The binder covered a mixed surface on an exonuclease domain-containing protein from Gammaproteobacteria: a helical stretch bearing a tryptophan and several small or nonpolar side chains, a strand carrying charged residues, and the loops around them. It was an 84-residue minibinder that met this surface mainly with its second and third helices.

Target sequence: MYNFIDVEASGFGAGSYPIEVGVAMASGQMHCTLIRPEDDWVHWNEDAAAIHGIPRDILLVKGKSALKVAMLLNEWLDGETVYSDAWGNDSCWLAMLYEEASIRQRFKIDSVVSLMSQQQMAQWHQKKNSVIQNMQLQRHRASSDALILQTTLTELQSQ

Starting binder: SRALRLDPEQAERVREAAADAIRREDPEAVLRAVYHVLHELAPGKTMGRAFVRLNRAVFAAADAGEATSPTLRRRVEELIREMQ

Predicted complex (target, then binder):
Amino acid sequence: MYNFIDVEASGFGAGSYPIEVGVAMASGQMHCTLIRPEDDWVHWNEDAAAIHGIPRDILLVKGKSALKVAMLLNEWLDGETVYSDAWGNDSCWLAMLYEEASIRQRFKIDSVVSLMSQQQMAQWHQKKNSVIQNMQLQRHRASSDALILQTTLTELQSQ
Amino acid sequence: SRALRLDPEQAERVREAAADAIRREDPEAVLRAVYHVLHELAPGKTMGRAFVRLNRAVFAAADAGEATSPTLRRRVEELIREMQ
């Protein structure tokens, strides 16, 4: 029903940058891509790396350029809105991506809270944890986490 | 230039869009209001580095427990000044 995005990053805070983006399309199609760090993207938090499990060397070899990733996201999401759980971070990491790519972002990113009642917002974390347990997905891949968010909203809206 | 530049009327629209969130001292709501109005003002242009700086500064203030109305208003004014 709704498009969802999740962005993995080098860590949190100043200097952090996106390293993986995943999209769960409203159609049910899933997309995931690694992002090659720019030369001046040097931040690296080891605790975050232990969680997402992606070595920086792999990003340098297998990651797509910022331009290629920005073009792919535009292709998948053109004219659409994509929703996010951690909107503040995700919007910032996307802005960094598009600034580096020097092309227009052709879709909007908004918070999943815009789709929920106050009562649903109060249930969000509990429902998300239930979805994580039930789906038994490998966590901390951006596409898996995007699917978790999409499933969580769908379950909240069906009750 | 592909970066959005704000004229005085557009600057006022940014202030108006963020005003309620600033009064509520709601950092994410400030960022969302600014984000959406900037996208409306210039669909063919990038936000430039101004939005990244605003986002980082608002996060830092919120993490420090300092996301007060004066602080949030100041950060939005800094974004506007950078974009003029």
């Amino acid at each position: 029903m709704y498009n969802f995005i999740d962005v993995e990053a080098s860590g949190f805070g100043a200097g952090s940058y996106p390293i993986e983006v995943g999209v769960a399309m409203a159609s049910g199609q899933m997309h995931c891509t690694l992002i090659r760090p720019e030369d001046d993207w040097v931040h690296w938090n080891e605790d975050a790396a232990a969680i997402h499990g992606i070595p920086r060397d792999i990003l340098l070899v297998k990651g797509k350029s910022a331009l290629k990733v920005a073009m792919l996201l535009n292709e998948w999401l053109d004219g659409e809105t994509v929703y996010s759980d951690a909107w503040g971070n995700d919007s910032c990491w996307l802005a960094m991506l598009y600034e580096e790519a020097s092309i227009r972002q052709r879709f909007k990113i908004d918070s999943v809270v815009s789709l929920m009642s106050q009562q649903q917002m109060a249930q969000w974390h509990q429902k998300k944890n239930s979805v994580i347990q039930n789906m038994q997905l490998q966590r901390h891949r951006a596409s898996s986490d995007a699917l978790i968010l999409q499933t969580t909203l769908t379950e909240l809206q069906s009750q | 230039s592909r970066a959005l530049r704000l004229d005085p009327e557009q600057a006022e629209r940014v202030r108006e869009a963020a005003a309620d969130a600033i009064r509520r001292e709601d950092p994410e709501a400030v960022l969302r209001a600014v984000y959406h109005v900037l996208h409306e003002l210039a669909p063919g242009k990038t936000m430039g580095r101004a939005f990244v700086r605003l986002n980082r500064a608002v996060f830092a203030a919120a993490d420090a427990g300092e996301a007060t109305s004066p602080t949030l208003r100041r950060r939005v004014e800094e974004l506007i000044r950078e974009m003029q």

All structures and changes in binding described here were predicted, not measured. Each round made one edit to the baseline, meaning the best design up to that point.

## Round 1: Arg56→Gln

With Arg56→Gln, the complex was predicted to hold about as well as before. On binder helix 3, the arginine had hydrogen-bonded to the target loop at Gly13 and Ser16 and rested against target Cys92. Glutamine only grazed that area. New backbone hydrogen bonds from binder His39 and Ala42 to target Arg104 may have offset the loss. Arg56 stayed.

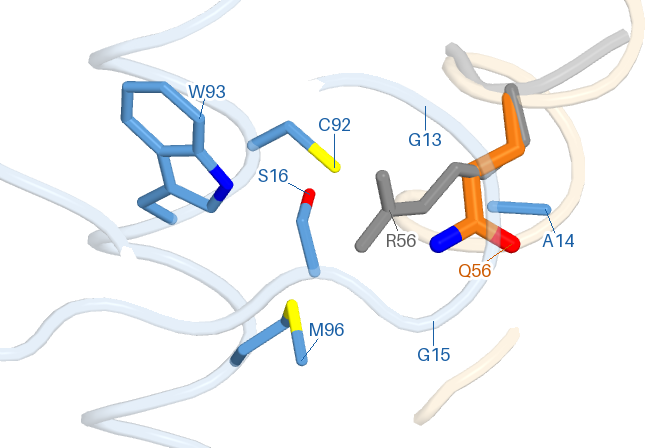
Arg56→Gln near target Gly13, Ser16 and Cys92, with the old side chain in gray, the new one in orange and target residues in blue. Here and below, any dashes link polar atoms that lie close in one sampled model; the text counts only contacts that most of the models share.

## Round 2: Val52→Ser

According to the prediction, the Val52→Ser variant bound worse than the baseline. The valine, on helix 3, had sat against target Ala95 and Met96, whereas the serine variant could not be placed reliably. A small hydroxyl side chain is probably a poor partner for that nonpolar patch, and the edit was dropped.

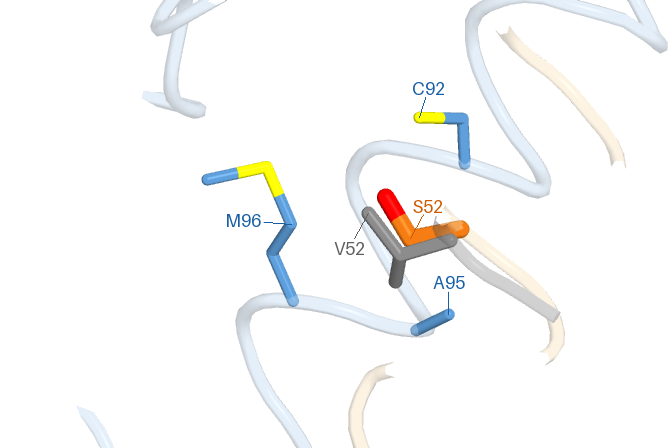
Val52→Ser beside target Cys92, Ala95 and Met96.

## Round 3: Val52→Ile

With Val52→Ile in place, the binder was expected to bind better. Isoleucine met the same target residues, Ala95 and Met96, and its extra carbon presumably covered them more fully. The gain came even though binder Asn55 lost its hydrogen bond to target Ser91, and binder Arg56 its bond to target Gly13. This variant became the baseline.

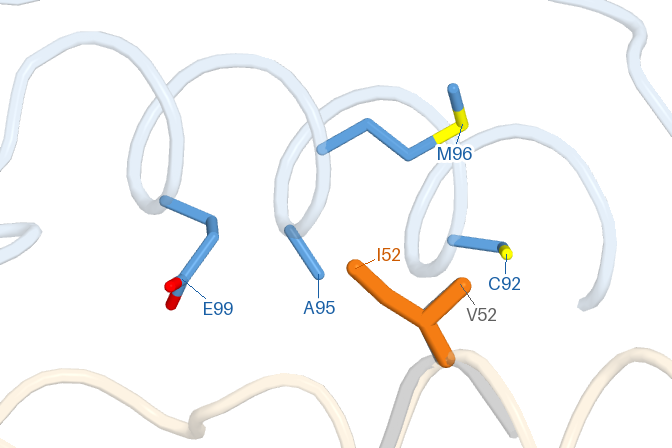
Val52→Ile beside target Cys92, Ala95, Met96 and Glu99.

## Round 4: Phe51→Asp

When Phe51→Asp was introduced, predicted binding weakened sharply. The ring, on helix 3, had lain against target Ser91, and no dependable arrangement emerged with aspartate. The likely cost was losing a broad packing surface while putting a charge where water would have limited access. The edit was discarded.

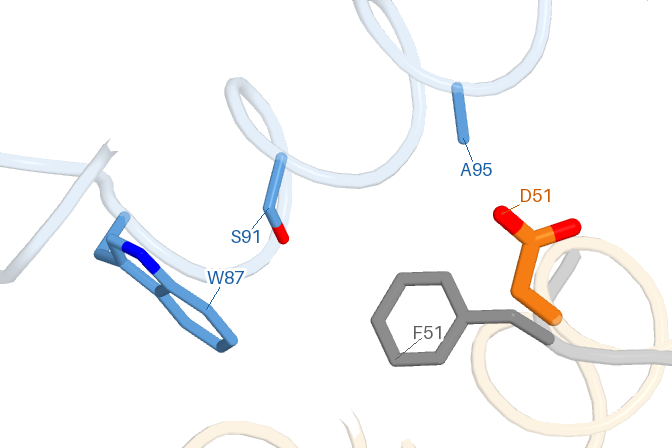
Phe51→Asp, laid onto the baseline's pose, with target Trp87, Ser91 and Ala95.

## Round 5: Glu28→Met

Glu28→Met left the modelled complex about as stable as before. The glutamate on helix 2 had leaned on target Trp87, while methionine merely brushed target Trp87 and Gly88. A greasier side chain apparently gained nothing from such slight contact, so Glu28 remained.

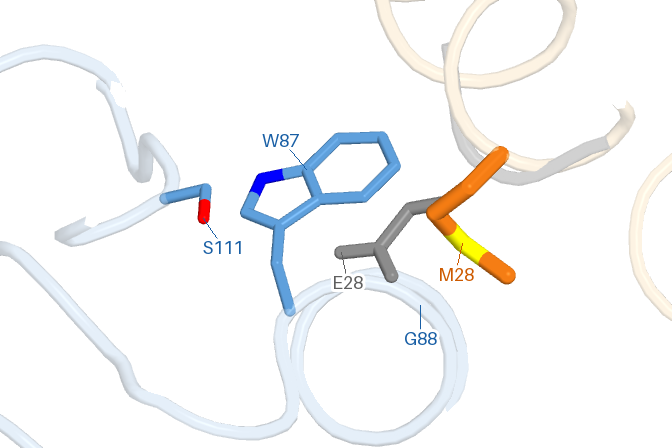
Glu28→Met near target Trp87, Gly88 and Ser111.

## Round 6: Ile52→Lys

The prediction had the Ile52→Lys variant binding far worse than the baseline. Isoleucine had covered target Ala95 and Met96, but the lysine variant had no trustworthy placement. As with serine, polarity seemed to be the problem, probably compounded here by length and a full charge. Ile52 was kept.

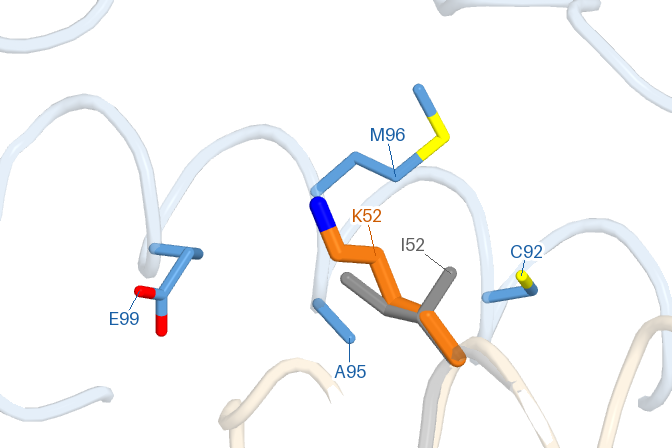
Ile52→Lys, laid onto the baseline's pose, with target Cys92, Ala95, Met96 and Glu99.

## Round 7: Phe51→Tyr

Carrying Phe51→Tyr, the binder was predicted to bind far better. Tyrosine preserved the ring's contact with target Ser91 and added a hydrogen bond to it, so the hydroxyl plausibly supplied a polar anchor at no cost in packing. Elsewhere, binder Arg2 formed a salt bridge with target Glu99. Tyr51 joined Ile52 in the baseline.

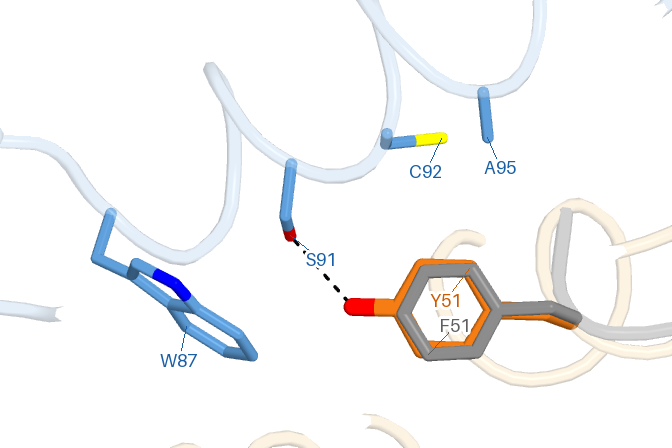
Phe51→Tyr beside target Trp87, Ser91, Cys92 and Ala95.

## Round 8: Tyr51→Trp

Introducing Tyr51→Trp weakened the computed binding. Tryptophan lay against target Trp87, giving up both the packing and the hydrogen bond at target Ser91. Binder Arg2 also lost contact with target Glu99 and Ser102. A larger ring seemed no substitute for a well-placed hydroxyl, and Tyr51 stayed.

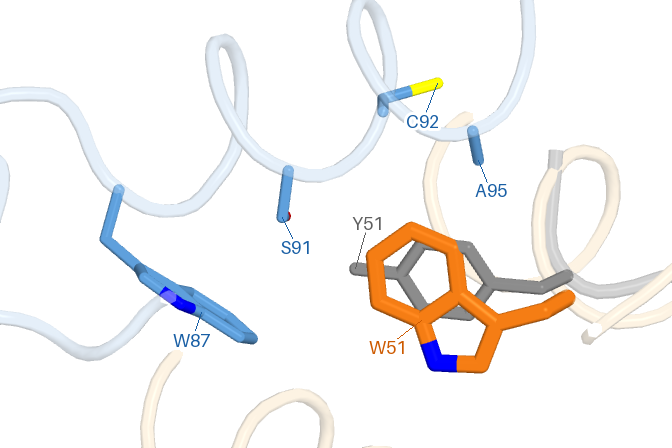
Tyr51→Trp beside target Trp87, Ser91, Cys92 and Ala95.

## Round 9: Arg49→Asn

After Arg49→Asn, the predicted strength of the complex was essentially unchanged. In this baseline, the helix 3 arginine touched target Glu99 without forming a salt bridge, and asparagine did likewise, which may explain why the charge was dispensable. Binder Arg2 slipped off target Ser102. The edit was not carried forward.

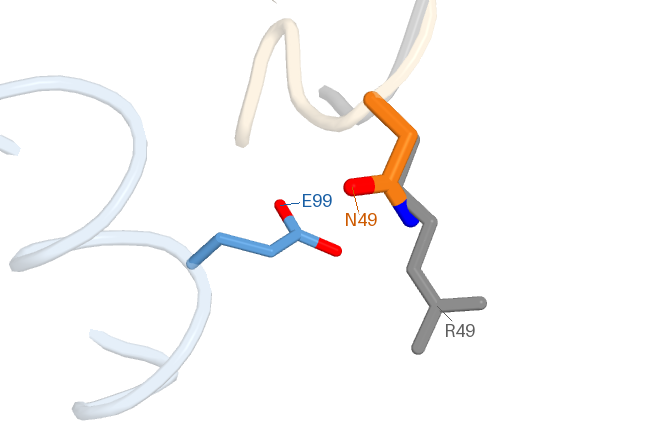
Arg49→Asn next to target Glu99.

## Round 10: Asn55→Asp

By the prediction, the Asn55→Asp variant bound far worse than the baseline. From helix 3, asparagine had hydrogen-bonded to the backbone of target Gly88 and contacted target Cys92; with aspartate, the binding geometry was uncertain. An amide can donate a hydrogen bond to a backbone carbonyl, whereas a similarly sized carboxylate would repel it, a likely reason for the drop. Asn55 was retained.

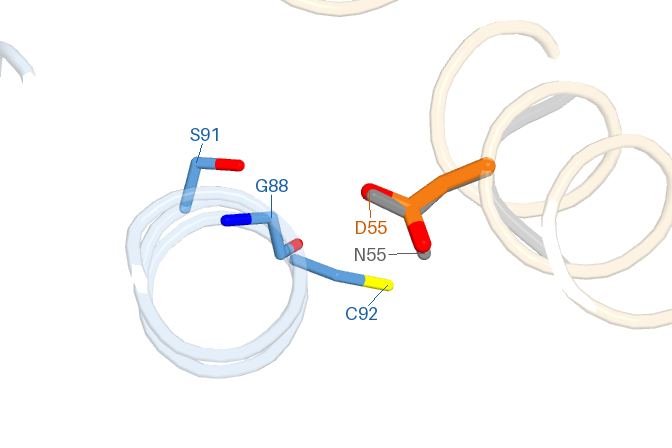
Asn55→Asp, laid onto the baseline's pose, with target Gly88, Ser91 and Cys92.

## Round 11: Leu31→Glu

With Leu31→Glu in place, the binder was expected to bind far worse. Both side chains reached target Trp87 from helix 2, but holding a carboxylate against the indole probably carried a desolvation cost that leucine avoided. Among other shifts, binder Tyr51 traded its packing against target Ser91 for Ala95, and binder Arg2 lost its salt bridge to target Glu99. Leu31 stayed.

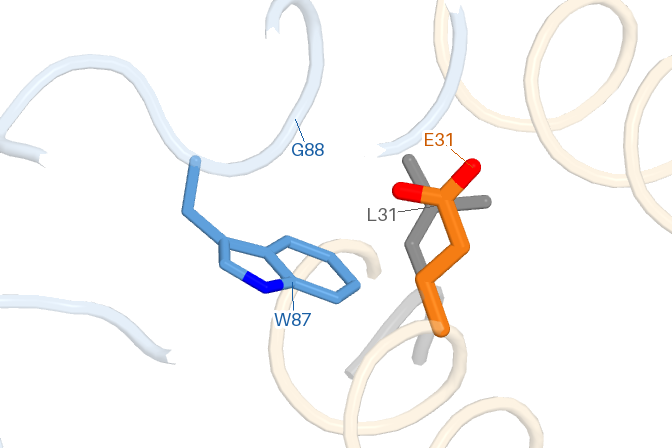
Leu31→Glu beside target Trp87 and Gly88.

## Round 12: Arg32→Lys

When Arg32→Lys was introduced, predicted binding stayed about level. The helix 2 arginine had touched target Trp87 and Ser111 and formed a salt bridge with target Asp110. Lysine kept only the tryptophan contact, and binder His36 also lost its hydrogen bond to that aspartate. Either these polar links were worth little, or gains elsewhere, such as binder Tyr51 meeting target Ala95, compensated. The baseline kept Arg32.

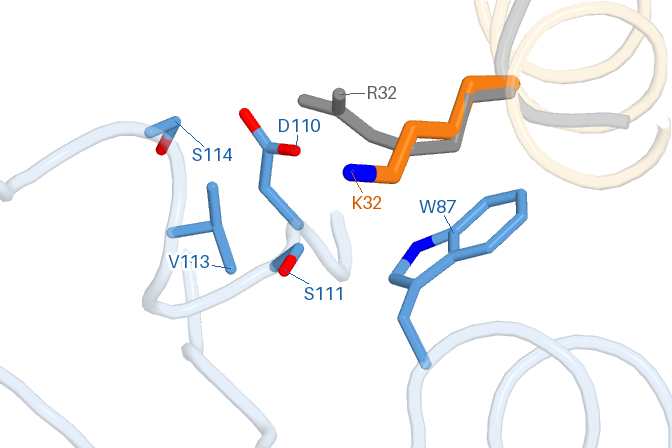
Arg32→Lys near target Trp87, Asp110 and Ser111.

## Round 13: Tyr35→Trp

Owing to Tyr35→Trp, the modelled complex strengthened. On helix 2, tyrosine had lain against target Trp87 and Ile109 and hydrogen-bonded to target Gln105. Tryptophan lost that bond but extended the packing to target Lys108, suggesting that surface coverage mattered more here. Binder His39 and Ala42 gained hydrogen bonds to target Arg104, while binder Arg2 lost its salt bridge. Trp35 entered the baseline.

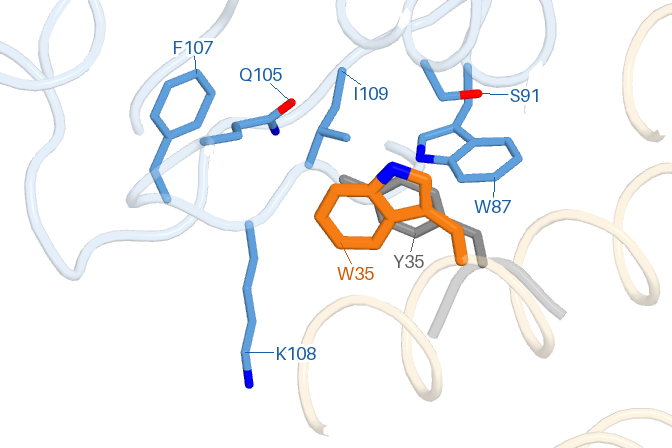
Tyr35→Trp among target Trp87, Gln105, Lys108 and Ile109.

## Round 14: Tyr51→Gln

According to the prediction, the Tyr51→Gln variant bound far worse than the baseline. Tyrosine had hydrogen-bonded to target Ser91 while resting on it and on target Ala95. The glutamine variant could not be positioned with confidence. Hydrogen-bonding capacity without a rigid ring was apparently insufficient, and the edit was dropped.

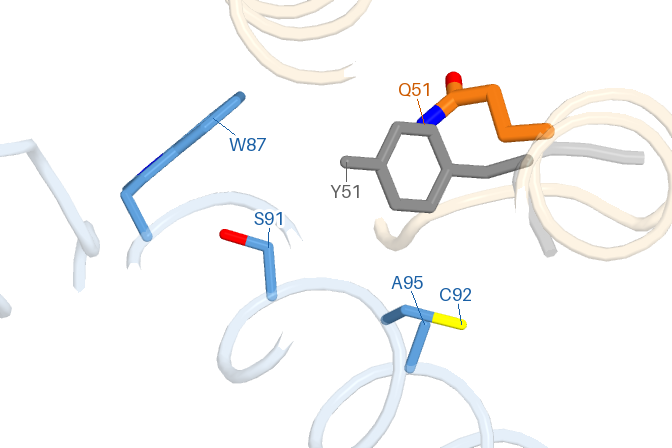
Tyr51→Gln beside target Trp87, Ser91, Cys92 and Ala95.

## Round 15: Phe59→Tyr

Bearing Phe59→Tyr, the binder was expected to bind much as before. Either ring reached from helix 3 to lie over target Gly88, where the absence of a side chain leaves the backbone accessible. The added hydroxyl found no hydrogen-bond partner on the target, and Phe59 remained.

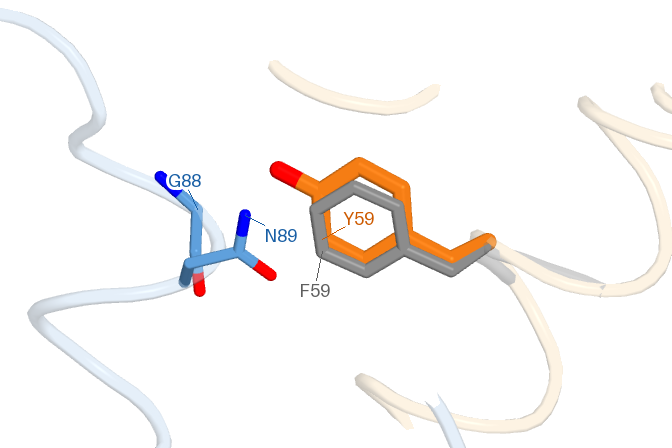
Phe59→Tyr beside target Gly88 and Asn89.

## Round 16: Trp35→Val

Putting Trp35→Val into the baseline greatly weakened predicted binding. Tryptophan had spanned target Trp87, Lys108 and Ile109, whereas valine touched only the first and was probably too short to reach the strand. Binder His39 also exchanged a hydrogen bond to target Arg104 for one to target Gln105. Trp35 was kept.

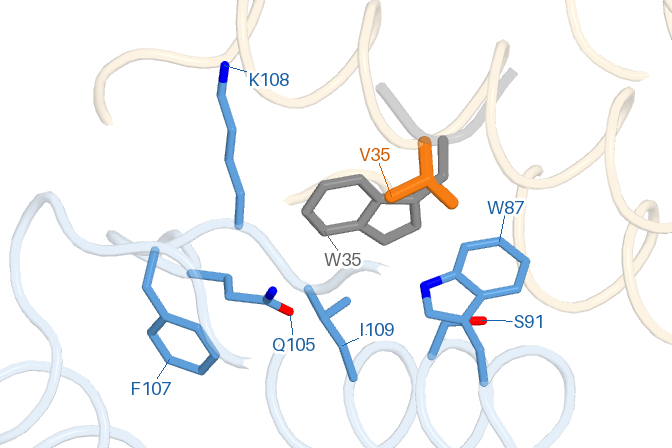
Trp35→Val among target Trp87, Gln105, Lys108 and Ile109.

## The resulting design and the target's preferences

The best design was Tyr35→Trp/Phe51→Tyr/Val52→Ile. It was predicted to bind far better than the start, and its interface was modelled with confidence.

Final binder: SRALRLDPEQAERVREAAADAIRREDPEAVLRAVWHVLHELAPGKTMGRAYIRLNRAVFAAADAGEATSPTLRRRVEELIREMQ

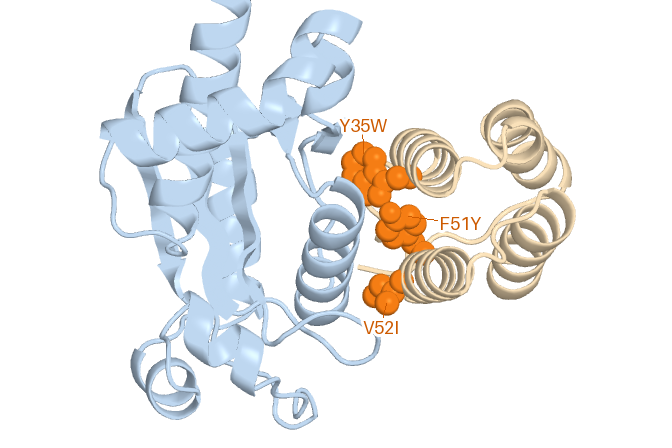
The final complex, with the target in pale blue, the binder in pale orange and the side chains of Tyr35→Trp/Phe51→Tyr/Val52→Ile as orange spheres.

On binder helix 2, the predictions favored a nonpolar leucine at position 31 against target Trp87, and a large aromatic at 35, preferably tryptophan, reaching from that residue to the target strand at Lys108 and Ile109. On helix 3, they favored tyrosine at 51, offering target Ser91 both a ring and a hydroxyl, and a branched hydrophobic side chain at 52, with isoleucine ahead of valine over target Ala95 and Met96. At 55 they preferred the neutral amide of asparagine, directed at the backbone of target Gly88.

Binder positions 28, 32, 49, 56 and 59 each tolerated the one substitution tried, without predicted benefit. What the predictions disfavored was an acidic side chain at 31, 51 or 55, serine or lysine at 52, a small residue at 35, and exchanging the tyrosine at 51 for either a bulkier ring or a flexible amide.